The starting design is a 71-residue minibinder that lays its first strand alongside an exposed strand of ribonuclease HI from Enterobacterales, extending the target's β-sheet. Every structure and effect described here is computed, with no binding measurements behind it.

Target sequence: MNRVTVYATGSCSTQTREGRSRVLIEQDGLKTVAQFTYQNTTAKRCVIQGLIDGVSQLQDACHVTLVTSTPLALEKARHGEGPNRDLIEALLGLLARKGCKHEFNFWEGRGQELNQLFSRFQR

Starting binder: QKLPPHPKEVTLIIEYKDGSLGTVTFPYEPGVDGSLIFKLVQEVRKKPPSEEGLQKLQRAIRELQKEQAKQ

Binder residues K8 to E15 pair through backbone hydrogen bonds with target T37, Q35, V33 and K31. At one end, the binder's P7 rests against target F36, Y38 and D53. At the other, its E15 forms a salt bridge with target R120, while its I13 and L21 cover target F121. The binder's first helix lies alongside, setting F38 against target I25, T32 and Q57. This design is the first baseline.

## Variant 1: E15W, K17Q

E15W in the first strand and K17Q in the following loop bring a large predicted loss. Tryptophan reaches target F121 but gives up glutamate's salt bridge to target R120 and its hydrogen bonds to target K31. The binder's G19 and L21 lose their contacts too. K17 hardly met the target, so position 15 is the likelier cause.

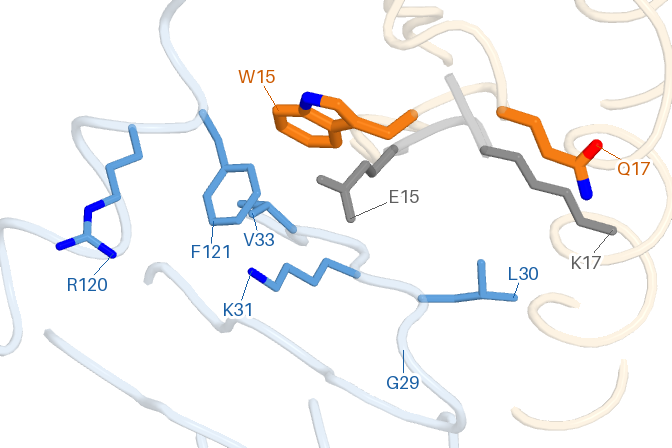
E15W and K17Q, with old side chains in gray, new ones in orange and target residues, including K31, R120 and F121, in blue. Only one of the repeated predictions is pictured each time, with dashes for its possible hydrogen bonds; the text goes by what most predictions agree on, which may be fewer bonds.

## Variant 2: S35A

S35A, in the first helix, leaves the ranking essentially unchanged and is not kept. Serine and alanine both just graze target S56 to Q59, suggesting that the hydroxyl contributes little.

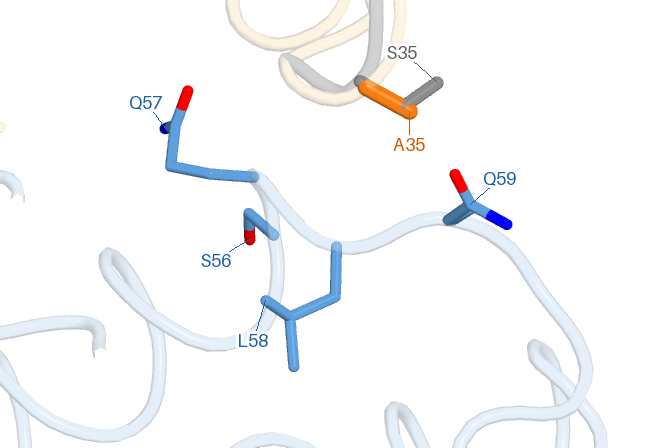
S35A beside target S56, Q57, L58 and Q59.

## Variant 3: P7F, I13L, L21M

With P7F, I13L and L21M, the design ranks far lower. The original residues, in the leading loop and the first two strands, covered aromatic patches at both ends of the interface. The variant cannot be placed reliably on the target, so there are no new contacts to interpret.

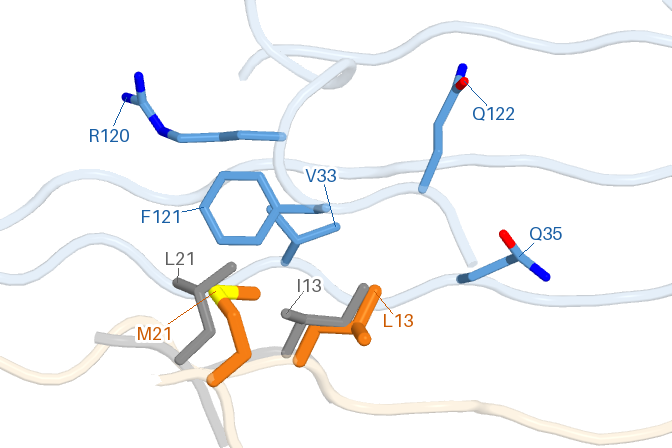
I13L and L21M with target V33, R120 and F121.

## Variant 4: S35R

The modelled interaction gets weaker with S35R. Where serine made only glancing contact, arginine lies against target L58 and Q59 and forms a salt bridge with target D60. It also approaches target K98, and repulsion between those positive charges may outweigh the additions.

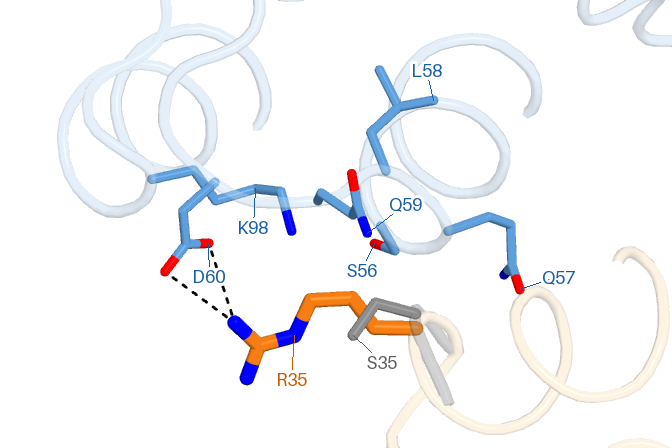
S35R among target L58, Q59, D60 and K98.

## Variant 5: I13V, E15Y, F38I

Combining I13V, E15Y and F38I is predicted to impair binding severely. Valine preserves the contacts at position 13, but tyrosine trades glutamate's links to target K31 and R120 for contact with target V33. On the helix, the smaller I38 keeps target Q57 and loses I25 and T32. The binder shifts, and its R45 lets go of target L30 to T32. Both strand and helix suffer, so the blame may be shared.

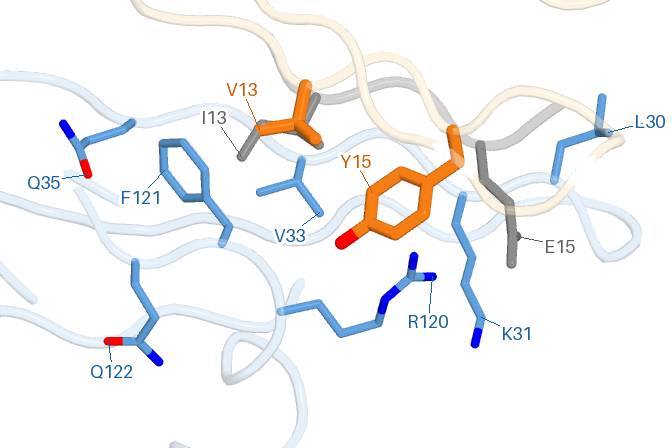
I13V and E15Y near target K31, V33, R120 and F121.

## Variant 6: E9S, I13W

The first-strand pair E9S and I13W ranks about level with the baseline, which stays in place. Backbone pairing survives at both positions. Serine adds a hydrogen bond to target T37, and tryptophan spreads beyond target V33 and F121 to Q35, Q122 and R123. Position 13 appears to have room for a large ring, although the extra contact yields no net benefit here.

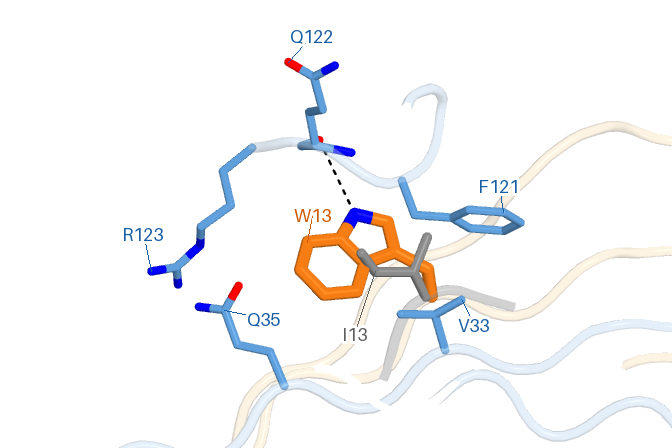
I13W with target V33, Q35, F121, Q122 and R123.

## Variant 7: K8T, E9R, R45Q

K8T and E9R in the first strand, together with R45Q in the helix, give a predicted gain. Threonine, a residue well suited to strands, exchanges lysine's contact with target Q39 for a hydrogen bond to target T37. R9 keeps the existing backbone bonds, and Q45 holds target L30, K31 and T32 as arginine did, without the charge.

Nearby, the binder's Q42 gains a hydrogen bond to target Q27 and its K46 meets target L30, while its E15 side chain loses a bond to the target's K31 backbone. No substitution can be credited alone, and all three enter the baseline.

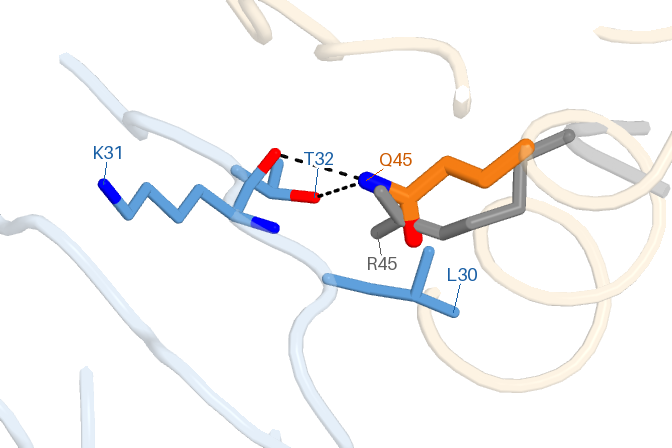
R45Q beside target L30, K31 and T32.

## Variant 8: P5D

P5D, in the leading loop, makes the modelled interaction stronger and is carried forward. Proline only brushed target Q49 in the baseline, and aspartate sits just as lightly near target Y38, N40 and Q49. A more flexible backbone or the negative charge could help, but these contacts do not explain the gain.

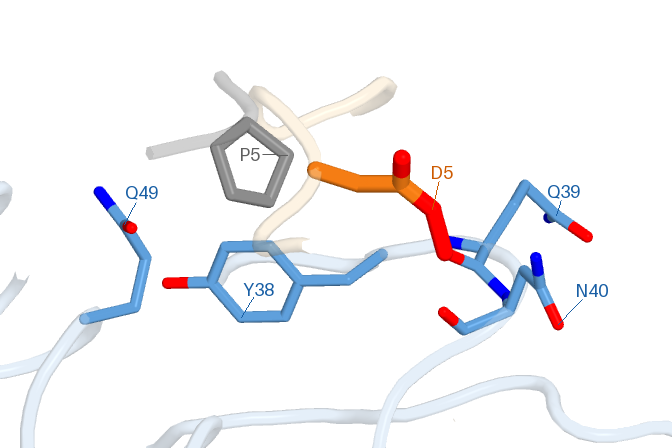
P5D near target Y38, Q39, N40 and Q49.

## Variant 9: V10A

Trimming the first strand with V10A produces a predicted loss. Alanine still touches target F36, which the binder's Y28 now also contacts, and a hydrogen bond from binder T23 to target R123 disappears. Valine probably covers the aromatic ring better, and its branched side chain favors a strand conformation.

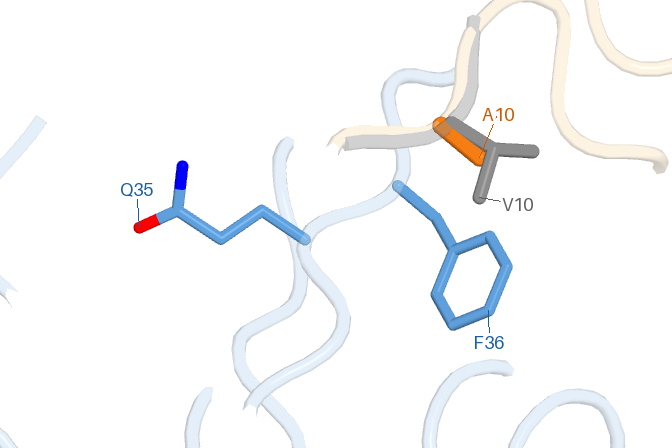
V10A next to target Q35 and F36.

## Variant 10: V41F

The helix substitution V41F ranks far lower. Valine scarcely reached target T32, whereas phenylalanine presses against it. That contact alone does not account for the drop, though the ring may be too bulky for the space between helix and sheet.

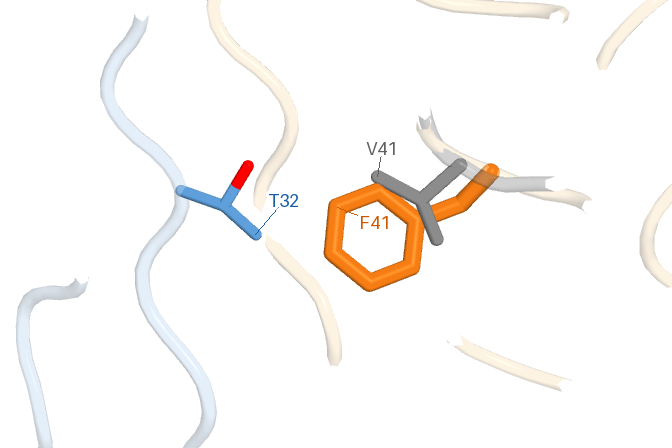
V41F beside target T32.

## Variant 11: Q42M

Q42M, also in the helix, makes no appreciable difference to the prediction and is left behind. Methionine replaces the hydrogen bond to target Q27 with packing against the same residue. Binder T23 again loses target R123, which suggests that this bond is dispensable.

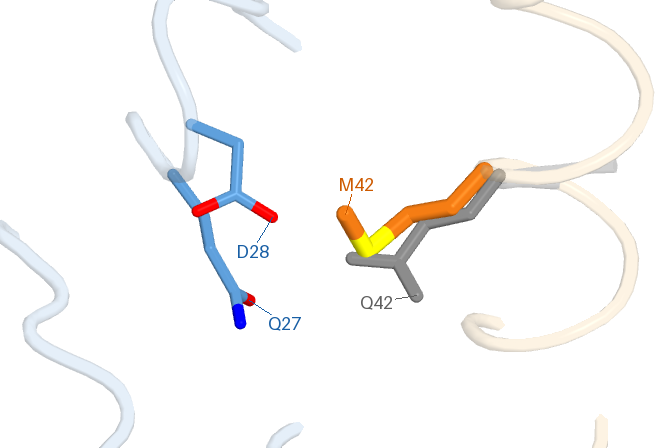
Q42M with target Q27 and D28.

## Variant 12: D5T, P7Q, I14Q

D5T, P7Q and I14Q together make the modelled interaction much weaker. T5 has no lasting contact, and Q7 abandons proline's seat on target F36, Y38 and D53. Position 14 stays at the fringe of the interface. The binder shifts, bringing its Y28 onto target F36 and D53 and unpairing its T8 from target T37. Losing the compact proline ring is a plausible cause, though it is not isolated here.

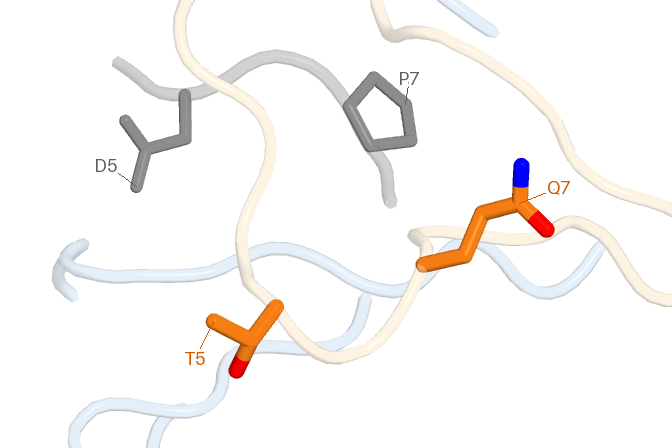
P7Q and D5T, with the previous binder superimposed on the new pose.

## Variant 13: E15D, I37Y, Q45W

E15D, combined with I37Y and Q45W in the helix, gives a large predicted loss. Aspartate retains the salt bridge to target R120, but backbone pairing with target K31 is gone. W45 keeps contact with target L30 while losing glutamine's hydrogen bonds to target K31 and T32. Y37 makes fuller contact with target Q57, yet the added packing seems a poor exchange for those polar links.

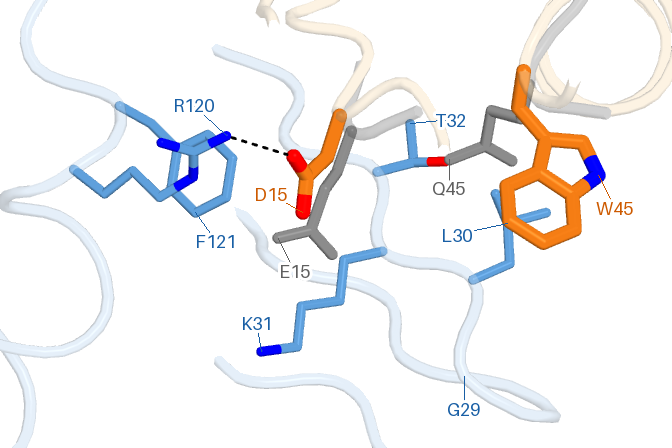
E15D and Q45W near target L30, K31, T32, R120 and F121.

## Variant 14: L3W, T11Q, L12V

A variant carrying L3W, T11Q and L12V ranks lower. In the leading loop, W3 reaches the target's R45, and in the strand, Q11 adds a hydrogen bond to target Q35. However, V12 loses leucine's packing against target A34, and binder T8 and R9 shed some hydrogen bonding to target T37. The strand may be less well seated overall.

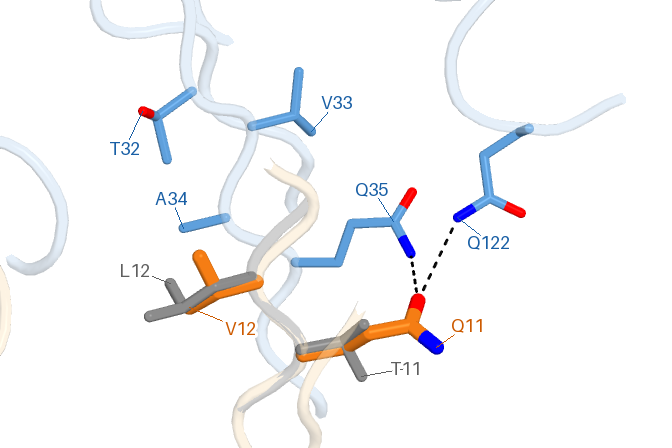
T11Q and L12V along target T32, V33, A34 and Q35.

## Variant 15: L12F, T25S

L12F and T25S are predicted to improve binding, and both join the baseline. Phenylalanine keeps leucine's contact with target A34 and extends to target Q57, spanning a strand and a helix of the target. Binder E15 stops packing against target K31. Position 25, in the second strand, has no persistent target contact before or after, making F12 the likelier contributor.

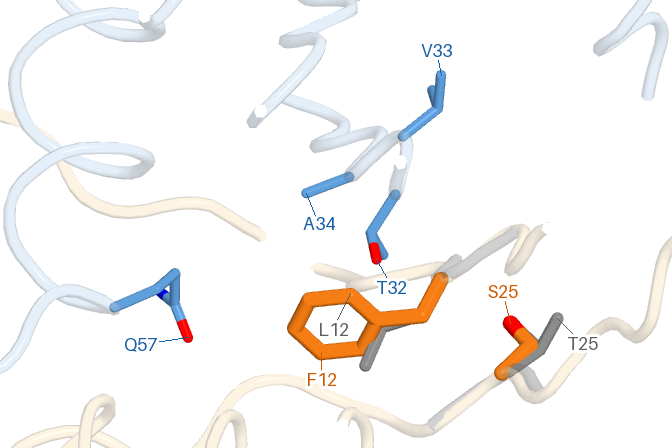
L12F and T25S, shown with target T32, V33, A34 and Q57.

## Variant 16: I13V, E15K

With I13V and E15K, the modelled interaction weakens. Backbone pairing holds, but valine packs only against target F121, where isoleucine also covered target V33 and R123. Lysine removes the salt bridge to target R120, and binder G19 and L21 lose that arginine too. A positive side chain probably suits this basic patch poorly.

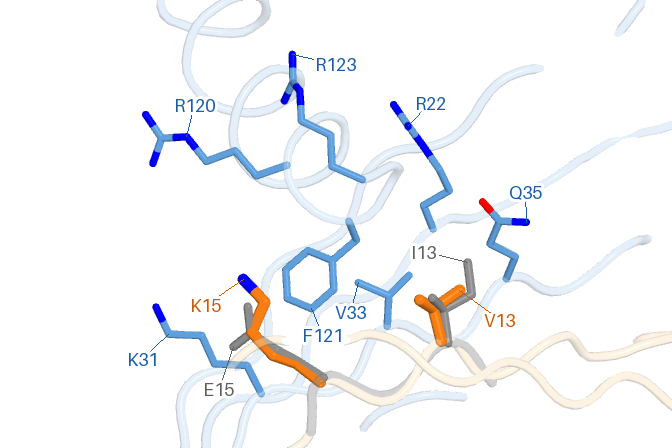
I13V and E15K near target K31, V33, R120, F121 and R123.

## Variant 17: E15N, Q42M

Pairing E15N with Q42M lowers the ranking. Asparagine hydrogen-bonds to target R120, but the salt bridge and the backbone pairing with target K31 are lost. M42 leaves target Q27 for target L30. Since Q42M alone was neutral on an earlier baseline, suspicion falls on the shorter, uncharged residue at 15.

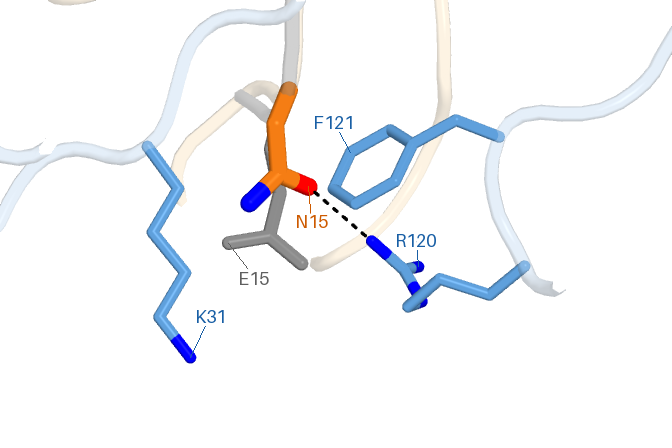
E15N with target K31, R120 and F121.

## Variant 18: F12V, I14T

F12V and I14T, both in the first strand, are predicted to impair binding sharply. Valine only skims target A34 and cannot span the gap to target Q57, echoing the earlier variant with V12. Position 14 remains marginal to the interface, though a polar threonine there might disturb the binder's own packing.

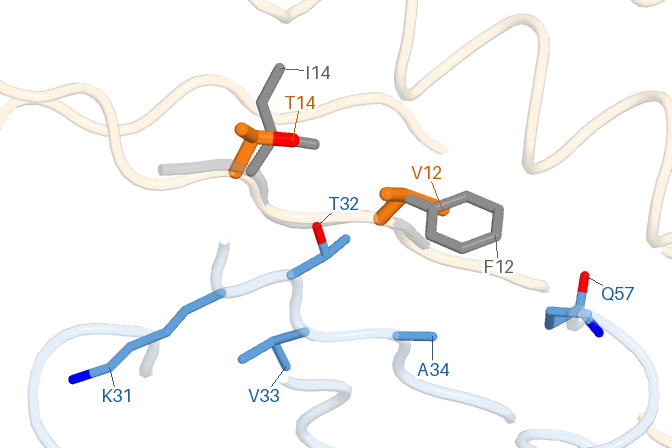
F12V and I14T beside target K31 to A34 and Q57.

## Variant 19: G34T, Q45Y

The helix substitutions G34T and Q45Y rank far below the baseline. T34 adds a hydrogen bond to target Q57, but neighboring binder S35 loses its backbone bond to target S56. Y45 lies against target L30 and K31 without glutamine's hydrogen bonds, and binder E15 unpairs from target K31. Extra bulk at either site could be responsible.

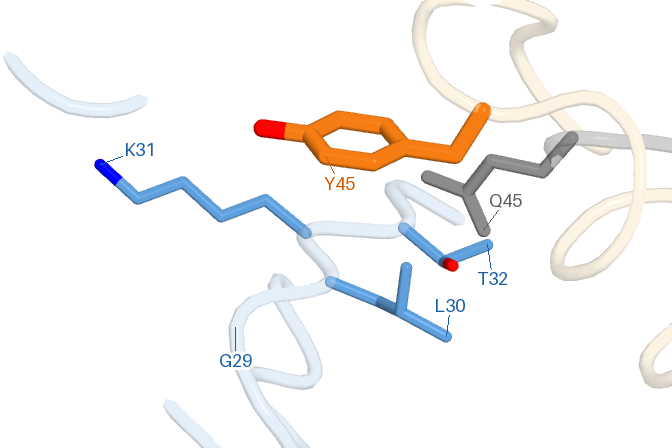
Q45Y near target G29, L30, K31 and T32.

## What the target wants

The best design is variant 15, which ranks far higher than the start and carries P5D, K8T, E9R, L12F, T25S and R45Q. Its interface is confidently predicted, and in this model the binder's D5 forms a salt bridge with the target's R45.

Final binder: QKLPDHPTRVTFIIEYKDGSLGTVSFPYEPGVDGSLIFKLVQEVQKKPPSEEGLQKLQRAIRELQKEQAKQ

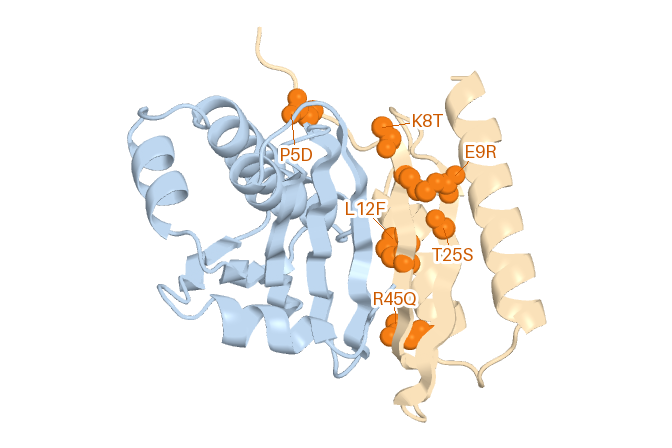
The final complex, with the target in pale blue, the binder in pale orange and side chains changed from the start as orange spheres.

The predictions favor a binder whose strand, from position 8 to 15, stays paired with target K31 to T37. Along it, they prefer valine over alanine at 10 against target F36, phenylalanine at 12 reaching target A34 and Q57, and a sizeable hydrophobic residue at 13 over target V33 and F121. Glutamate at 15 appears to have both the charge and the length to hold target R120 while the backbone stays paired. Every variant replacing it ranks lower, although each also carries other substitutions.

Around the strand, the favored binder has aspartate at 5, proline at 7 against target F36 and Y38, phenylalanine at 38 against target I25, T32 and Q57, and a hydrogen-bonding residue such as glutamine at 45. The predictions argue against arginine at 35 and phenylalanine at 41 and, from combined substitutions only, against valine at 12 and aromatic residues at 15 or 45. In these models, new side-chain contacts rarely make up for loosening the paired strand.